Designing a nanobody against a WGR domain-containing protein

How does a binder cover a surface that is both greasy and positively charged? On this WGR domain-containing protein from Epsilonproteobacteria, the site combines hydrophobic helical side chains with lysines and arginines on helix and strands. Burying the hydrophobic groups is favorable, while burying a charge without a partner is costly.

Target: MQFHQRMQRATKENNIRYYEIEISKNLFGDYFIERTYGSIKYKSFTGKRVNYFSSKDEALLFFEKIVKLKEKRGYKIHLD

Starting nanobody: QVQLVESGGGLVQAGGSLRLSCAASGSTSNLTLMGWYRQAPGKQRDFLAVIFAEDLKFYADSVKGRFTISRDNAKNTAYLQMNSLKVEDTAVYYCAAEDIFDDDDLYWGQGTQVTVSS

Structure prediction before any mutation:
């Protein structure tokens, strides 16, 4: 099972920041989360993070916590 | 604007224990996530554990049951208790902190060496 969320926030300087978070499963059955974020005005991401989890339920808890924190910051769900 | 200082590394025999500390200073009021990573020679930096400010914790499978992450928010300090150490735990251990609520400020410590002898 996979979850993928794209989020965006407009800044004061009329810039758009993006934040992507995805749960994936590797060939060994490990669940991991990738987080990729930056500004649409640059070619590449500002930062990237990877975390590994022992279960789908733990990965989902981490995923949901991050999404809620970003929503509090003003990020909104964005499907392209 | 945030500095992280790791301490507690050293030489220990297999089966032994160490406790690592990571003291944060500077603009620390919004460090929502703190974590521990390690890097052995010739390998990529590996995730070990993370802890949110409200004590929600996550561990990599390789250290689950042996390592415990904790945090003292009054001291802005994260800890990693490492038990039942193995030779393959030999690495430089890094503390990281994130202000996930802000625009993804990430801070790393300089690292502390842990060496496990057989």
């Amino acid at each position: 099972m996979q979850f993928h969320q794209r989020m965006q926030r407009a800044t004061k300087e009329n810039n758009i920041r993006y934040y992507e978070i995805e749960i994936s499963k590797n060939l060994f059955g490990d669940y991991f989360i990738e987080r990729t974020y930056g500004s649409i005005k640059y070619k590449s991401f500002t930062g990237k993070r990877v975390n590994y989890f022992s279960s789908k339920d733990e990965a989902l808890l981490f995923f949901e916590k991050i999404v809620k924190l970003k929503e509090k910051r003003g990020y909104k769900i964005h499907l392209d | 604007q945030v500095q992280l200082v790791e301490s507690g590394g050293g030489l220990v025999q297999a089966g032994g224990s160490l406790r690592l500390s990571c003291a944060a200073s500077g603009s620390t009021s919004n460090l929502t996530l703190m974590g521990w990573y390690r890097q052995a020679p010739g390998k990529q930096r590996d995730f070990l554990a993370v802890i949110f400010a409200e004590d929600l914790k996550f561990y990599a499978d390789s250290v689950k049951g042996r390592f415990t992450i904790s945090r003292d928010n009054a001291k802005n300090t994260a800890y990693l208790q490492m038990n039942s150490l193995k030779v393959e735990d030999t690495a430089v251990y890094y503390c990281a902190a994130e202000d996930i609520f802000d625009d993804d400020d990430l801070y790393w410590g300089q690292g502390t060496q842990v060496t496990v002898s057989s």

Numbering is sequential along each chain, with no antibody scheme. All structures and binding outcomes here are computed predictions, not measurements. Each mutant carries substitutions in the binder and is compared with the baseline, the best design so far.

1. Problem: What's the likely effect of F58Y/Y59E/D104W? Solution: Likely a large loss in binding, with no reliable pose. In the baseline, binder Phe58 in CDR2 rests against target Phe53, Glu58, Leu61 and Phe62, while Tyr59 hardly reaches the target. Binder Asp104 in CDR3 pairs with target Arg17 and Lys70, salt bridges that tryptophan cannot make.

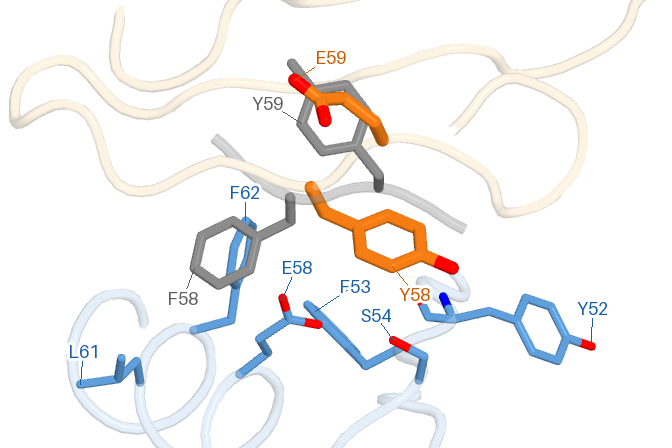
F58Y/Y59E near target Tyr52, Phe53 and Phe62, with old side chains gray, new ones orange and target residues blue. Dashes in these pictures mark polar contacts in a single prediction; the text counts only contacts that most of the models share.

2. Problem: F52L/F58G/D102S: keep or toss, binding-wise? Solution: Toss; predicted binding worsens sharply, and placement becomes uncertain. Binder Phe52 in CDR2 covers target Phe62, Lys65, Ile66 and Leu69, whereas Asp102 only grazes the target. Removing both CDR2 phenylalanine rings probably strips away hydrophobic packing.

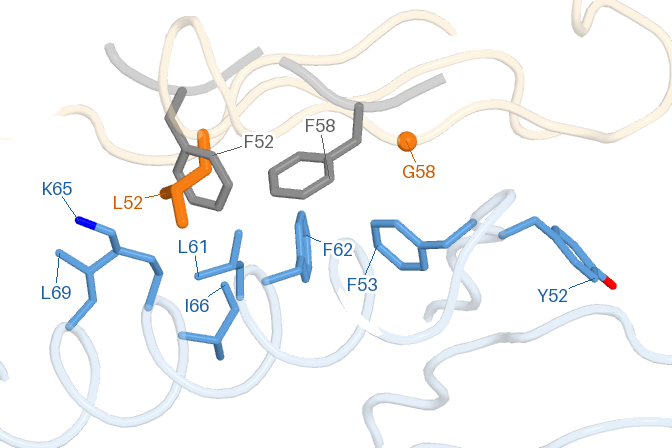
F52L/F58G near target Phe53, Phe62 and Ile66.

3. Problem: What happens to binding if we go with F52D/F58H/E98W/D103Q? Solution: It is predicted to get much weaker, with no dependable pose. Both CDR2 positions turn polar, and CDR3 loses acids: binder Glu98 pairs with target Arg35 and Arg49, and Asp103 with target Arg9 and Arg17. Any of these changes could be responsible.

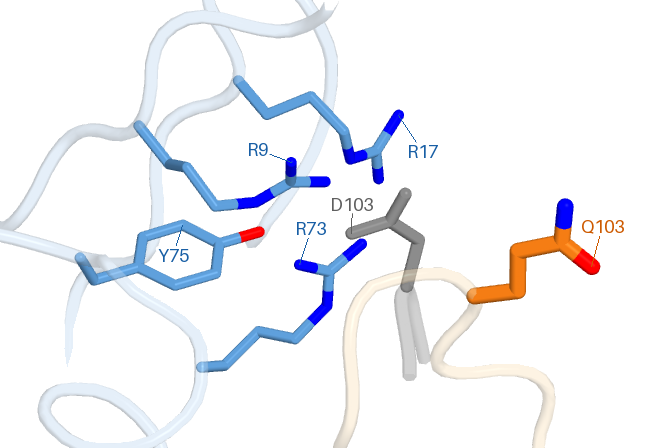
D103Q overlaid on the baseline pose, near target Arg9 and Arg17.

4. Problem: What's the likely effect of F58Y/I100S/D102R/D103Y? Solution: Likely a steep drop in binding, and the pose is unresolved. Binder Ile100 lies against target Ile66, Leu69 and Lys70, a patch that serine would cover poorly. CDR3 also becomes more positive, which may repel this basic surface.

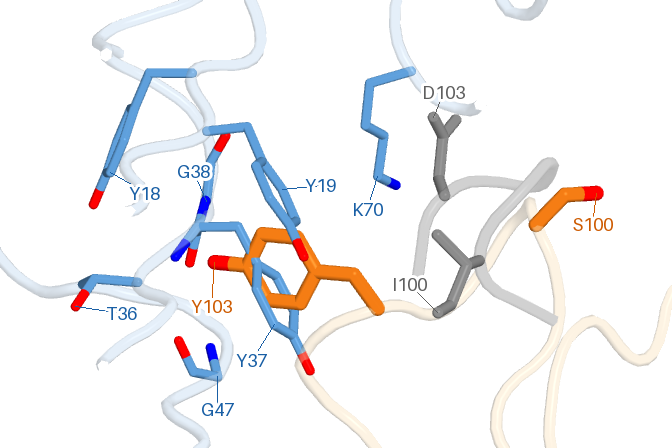
D103Y/I100S overlaid on the baseline pose, near target Tyr19, Tyr37 and Lys70.

5. Problem: F58Q alone: keep or toss? Solution: Toss; modelled binding falls heavily, with no trustworthy pose. The starting design seems to depend on the binder's ring at 58 packing against target Phe53, Leu61 and Phe62.

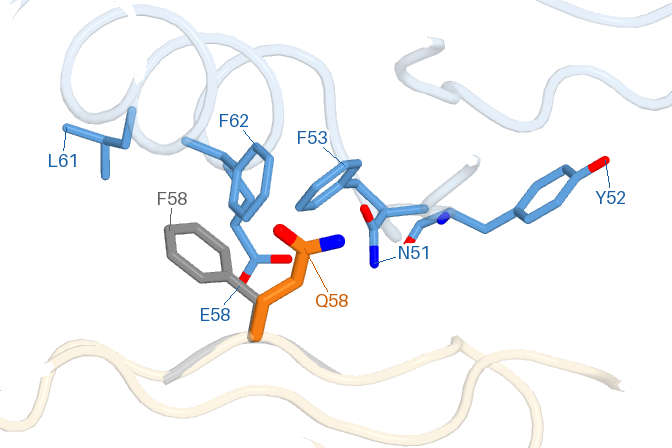
F58Q overlaid on the baseline pose, near target Phe53, Leu61 and Phe62.

6. Problem: What happens with L33V/F58Q/F101G/L106E? Solution: Predicted binding gets far weaker, and no clear pose emerges. Beyond position 58, the substitutions disturb binder Leu33 on target Phe62, Phe101 on target Lys72 and Arg73, and Leu106 on target Arg49. The combined loss of packing may be too great.

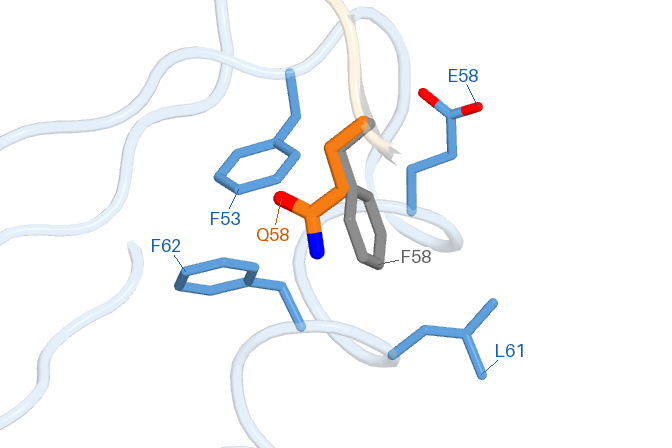
F58Q overlaid on the baseline pose, near target Phe53, Glu58 and Phe62.

7. Problem: What's the likely effect of T32D/F58Q/F101G? Solution: Likely a gain in binding, and this mutant becomes the baseline. Binder position 32 in CDR1, previously without a steady partner, now touches target Leu69 and forms a salt bridge with Arg73, which binder Asp99 and Asn30 also engage. Binder Gln58 hydrogen-bonds to the backbone of target Glu58, and Gly101 uses its own backbone to bond to target Lys70. Some framework packing is lost. The new grip on Arg73 may explain why Gln58 is now tolerated, though no substitution can take sole credit.

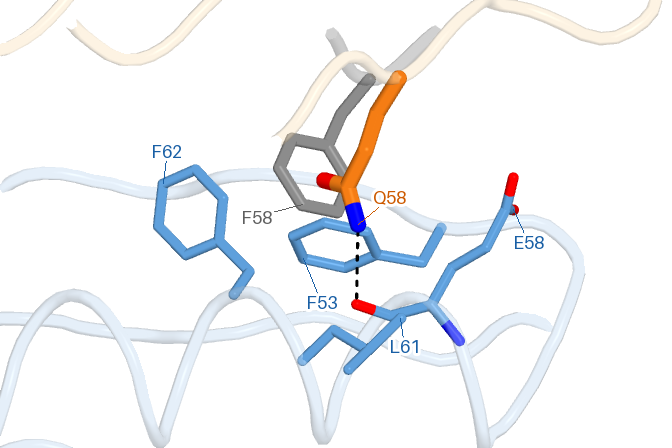
F58Q near target Phe53, Glu58 and Phe62.

8. Problem: D55I/D99M/D103S: keep or toss? Solution: Toss; computed binding deteriorates badly, leaving the pose in doubt. Binder Asp55 has no steady partner, but Asp99 pairs with target Arg73 and Asp103 with target Arg17. Neutral replacements cannot preserve those salt bridges.

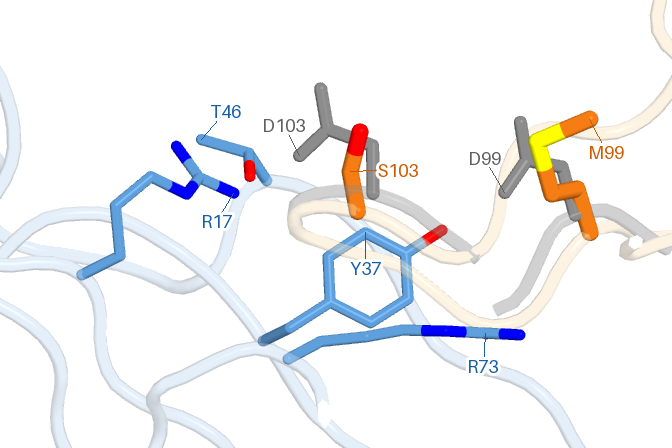
D103S/D99M near target Arg17, Tyr37 and Arg73.

9. Problem: What happens to binding with I100L? Solution: It is predicted to improve, so Leu100 joins the baseline. Leucine keeps target Leu69 but gives up packing on Ile66 and Lys70. Its backbone hydrogen bond moves from target Arg73 to Lys70, while binder Asn30 gains one to Arg73. Branching farther from the backbone may let the loop settle better.

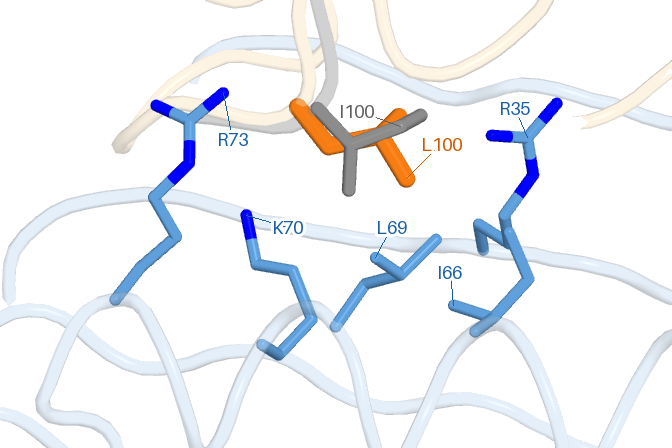
I100L near target Ile66, Leu69, Lys70 and Arg73.

10. Problem: What's the likely effect of G101R/D103L/D104V? Solution: Likely a major loss in binding, without a credible pose. Binder Asp104 now pairs with target Arg35 and Lys70 and hydrogen-bonds to Tyr19, which valine cannot reproduce. Binder Asp103's charge goes too, and Arg101 adds a positive charge near target Lys70.

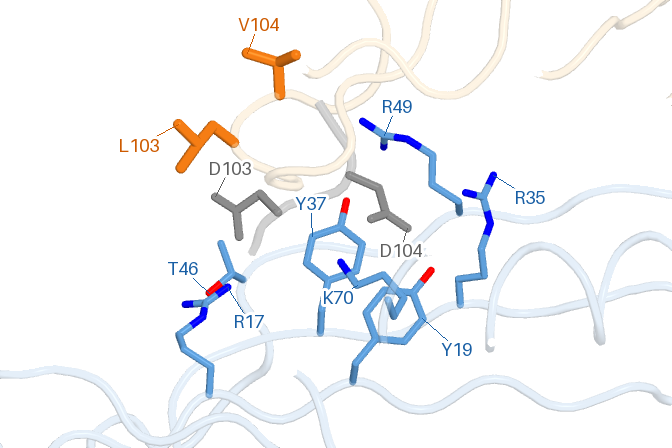
D104V/D103L overlaid on the baseline pose, near target Arg17, Tyr19, Arg35 and Lys70.

11. Problem: L31F/F52Y/D103E/L106E: keep or toss? Solution: Toss; expected binding is much worse. Binder Tyr52 retains target Lys65 but loses Phe62, Ile66 and Leu69, perhaps because a hydroxyl suits that patch poorly. Binder Glu103 keeps the charge yet loses target Arg17, and Phe31 finds no partner. A new salt bridge from binder Glu106 to target Arg49 does not compensate.

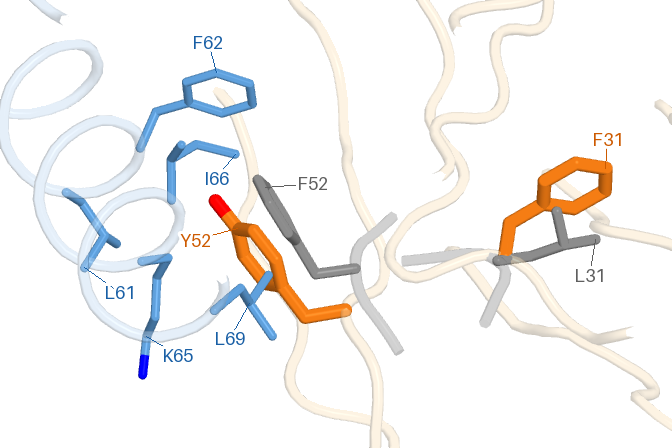
F52Y/L31F near target Phe62, Lys65, Ile66 and Leu69.

12. Problem: What happens with A53I? Solution: Nothing really; predicted binding is roughly unchanged, and the baseline stays. Where alanine has no steady contact, binder Ile53 just brushes target Leu69, while binder Asp32 loses its packing there. This CDR2 position appears peripheral.

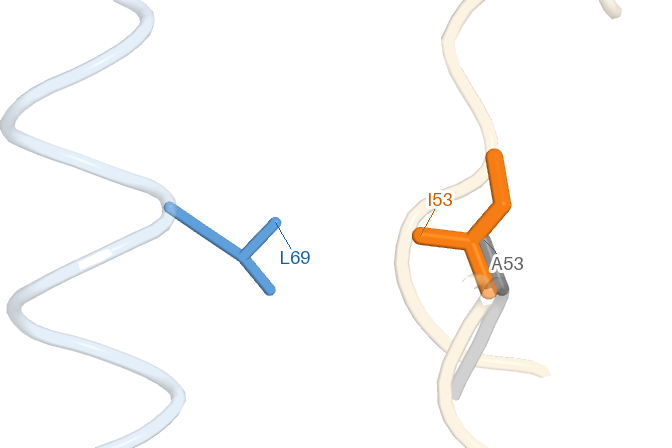
A53I beside target Leu69.

13. Problem: What's the likely effect of G101P? Solution: Likely a severe loss in binding, with no settled pose. Binder Gly101 bonds to target Lys70 through its backbone. Proline restricts the backbone and lacks an amide hydrogen, so it probably disrupts this stretch of CDR3.

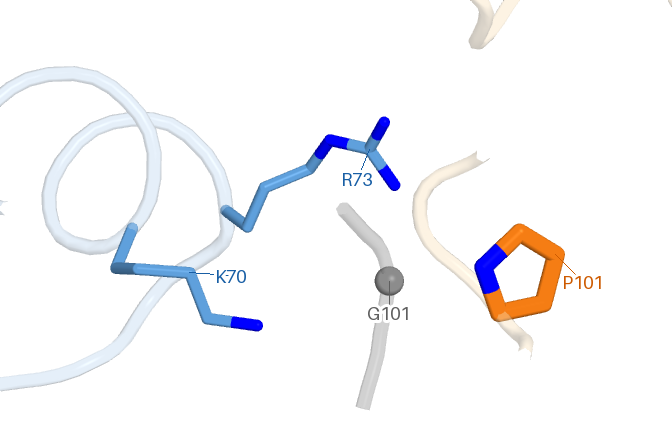
G101P overlaid on the baseline pose, near target Lys70 and Arg73.

14. Problem: E54Q: keep or toss? Solution: Toss; predicted binding drops sharply. Binder Glu54 forms salt bridges with target Lys65 and Lys72, which glutamine scarcely touches. The side chains are almost the same shape, so charge is probably what matters.

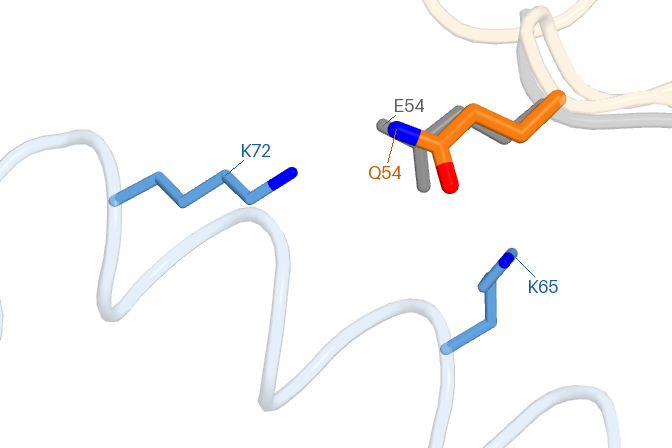
E54Q near target Lys65 and Lys72.

15. Problem: What happens to binding with L31F/D102P/D103S? Solution: It gets much weaker in the prediction, and the pose is unreliable. Binder Leu31 has no steady contact, but Asp102 now pairs with target Arg9 and hydrogen-bonds to Arg17 and Tyr75. Removing it along with binder Asp103 plausibly releases CDR3 from the strands.

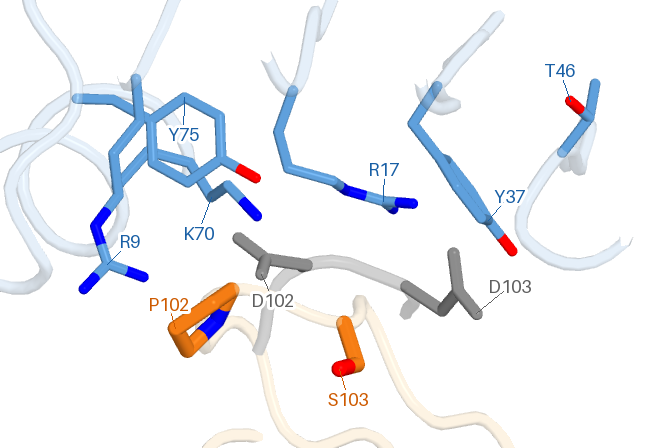
D102P/D103S near target Arg9, Arg17 and Tyr75.

16. Problem: What's the likely effect of L100F? Solution: Likely a loss in binding. The ring reaches beyond target Leu69 to Ile66, Lys70 and Arg73, yet the salt bridges from binder Asp99 to target Arg73 and binder Glu54 to target Lys72 disappear. The extra bulk seems to cost more in charge pairing than it gains in packing.

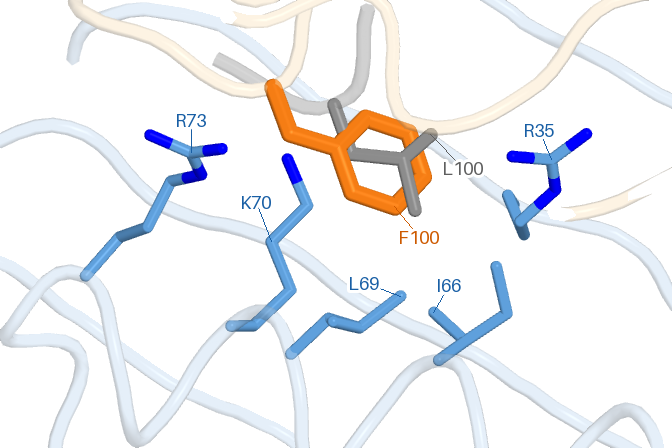
L100F near target Ile66, Leu69, Lys70 and Arg73.

17. Problem: L33Y/D99L/D104L/L106M: keep or toss? Solution: Toss; modelled binding is far poorer, with no convincing pose. Leucines cannot replace the salt bridges of binder Asp99 to target Arg73, or binder Asp104 to target Arg35 and Lys70. Altered packing on target Phe62 and Arg49 may also contribute.

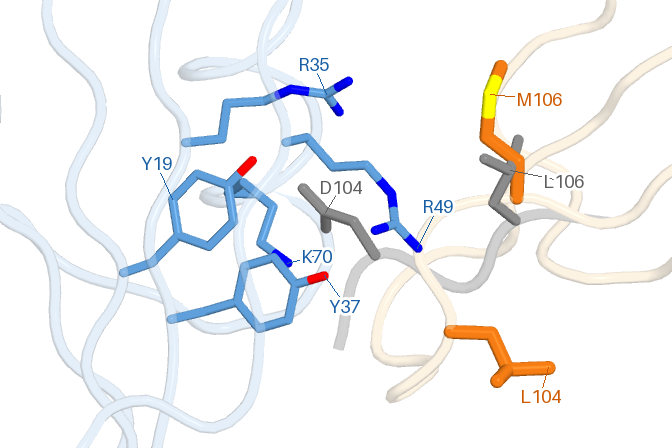
D104L/L106M overlaid on the baseline pose, near target Arg35, Arg49 and Lys70.

18. Problem: What happens if we go with A53I/E54D/D55G/L56Y? Solution: Predicted binding improves, and this mutant becomes the baseline. Binder Asp54 keeps the salt bridge to target Lys65, though not Lys72. Binder Tyr56 covers target Lys65 as well as the Leu61 that leucine touched, and binder Leu33 gains target Ile66. Ile53 only skims the target, and Gly55 has no steady contact. Broader helix coverage may explain the gain, but the contributions cannot be separated.

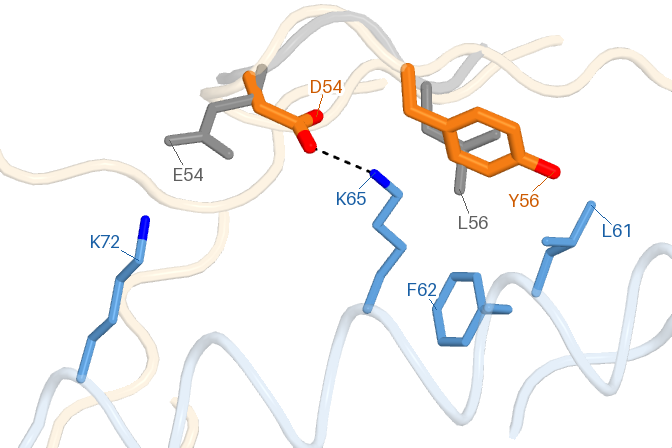
L56Y/E54D near target Leu61, Lys65 and Lys72.

The best design carries T32D/A53I/E54D/D55G/L56Y/F58Q/I100L/F101G. It has a confidently modelled interface and is predicted to bind far better than the starting nanobody.

Final nanobody: QVQLVESGGGLVQAGGSLRLSCAASGSTSNLDLMGWYRQAPGKQRDFLAVIFIDGYKQYADSVKGRFTISRDNAKNTAYLQMNSLKVEDTAVYYCAAEDLGDDDDLYWGQGTQVTVSS

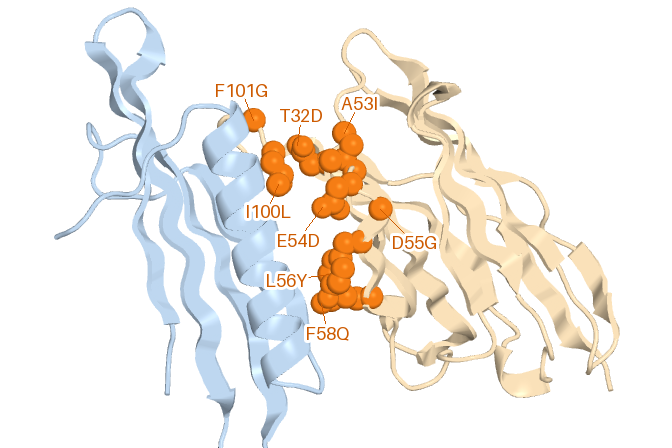
The final complex, with the target pale blue, the binder pale orange and side chains that differ from the start as orange spheres.

What does this target want? The predictions favor hydrophobic cover for its helix, from Leu61 to Leu69, supplied by binder Leu33, Phe52, Tyr56 and Leu100. Around that patch they favor acids: binder 54 for target Lys65, 32 and 99 for Arg73, 98 for Arg35, and aspartates at 102 to 104 for Arg9, Arg17, Arg35 and Lys70. Glycine suits binder position 101, and glutamine is accommodated at 58 in the company of Asp32 and Gly101.

The single substitutions argue against a neutral amide at binder 54, an aromatic ring at 100 and proline at 101. Less directly, the combined mutants argue against replacing Phe52 or removing the CDR3 acids.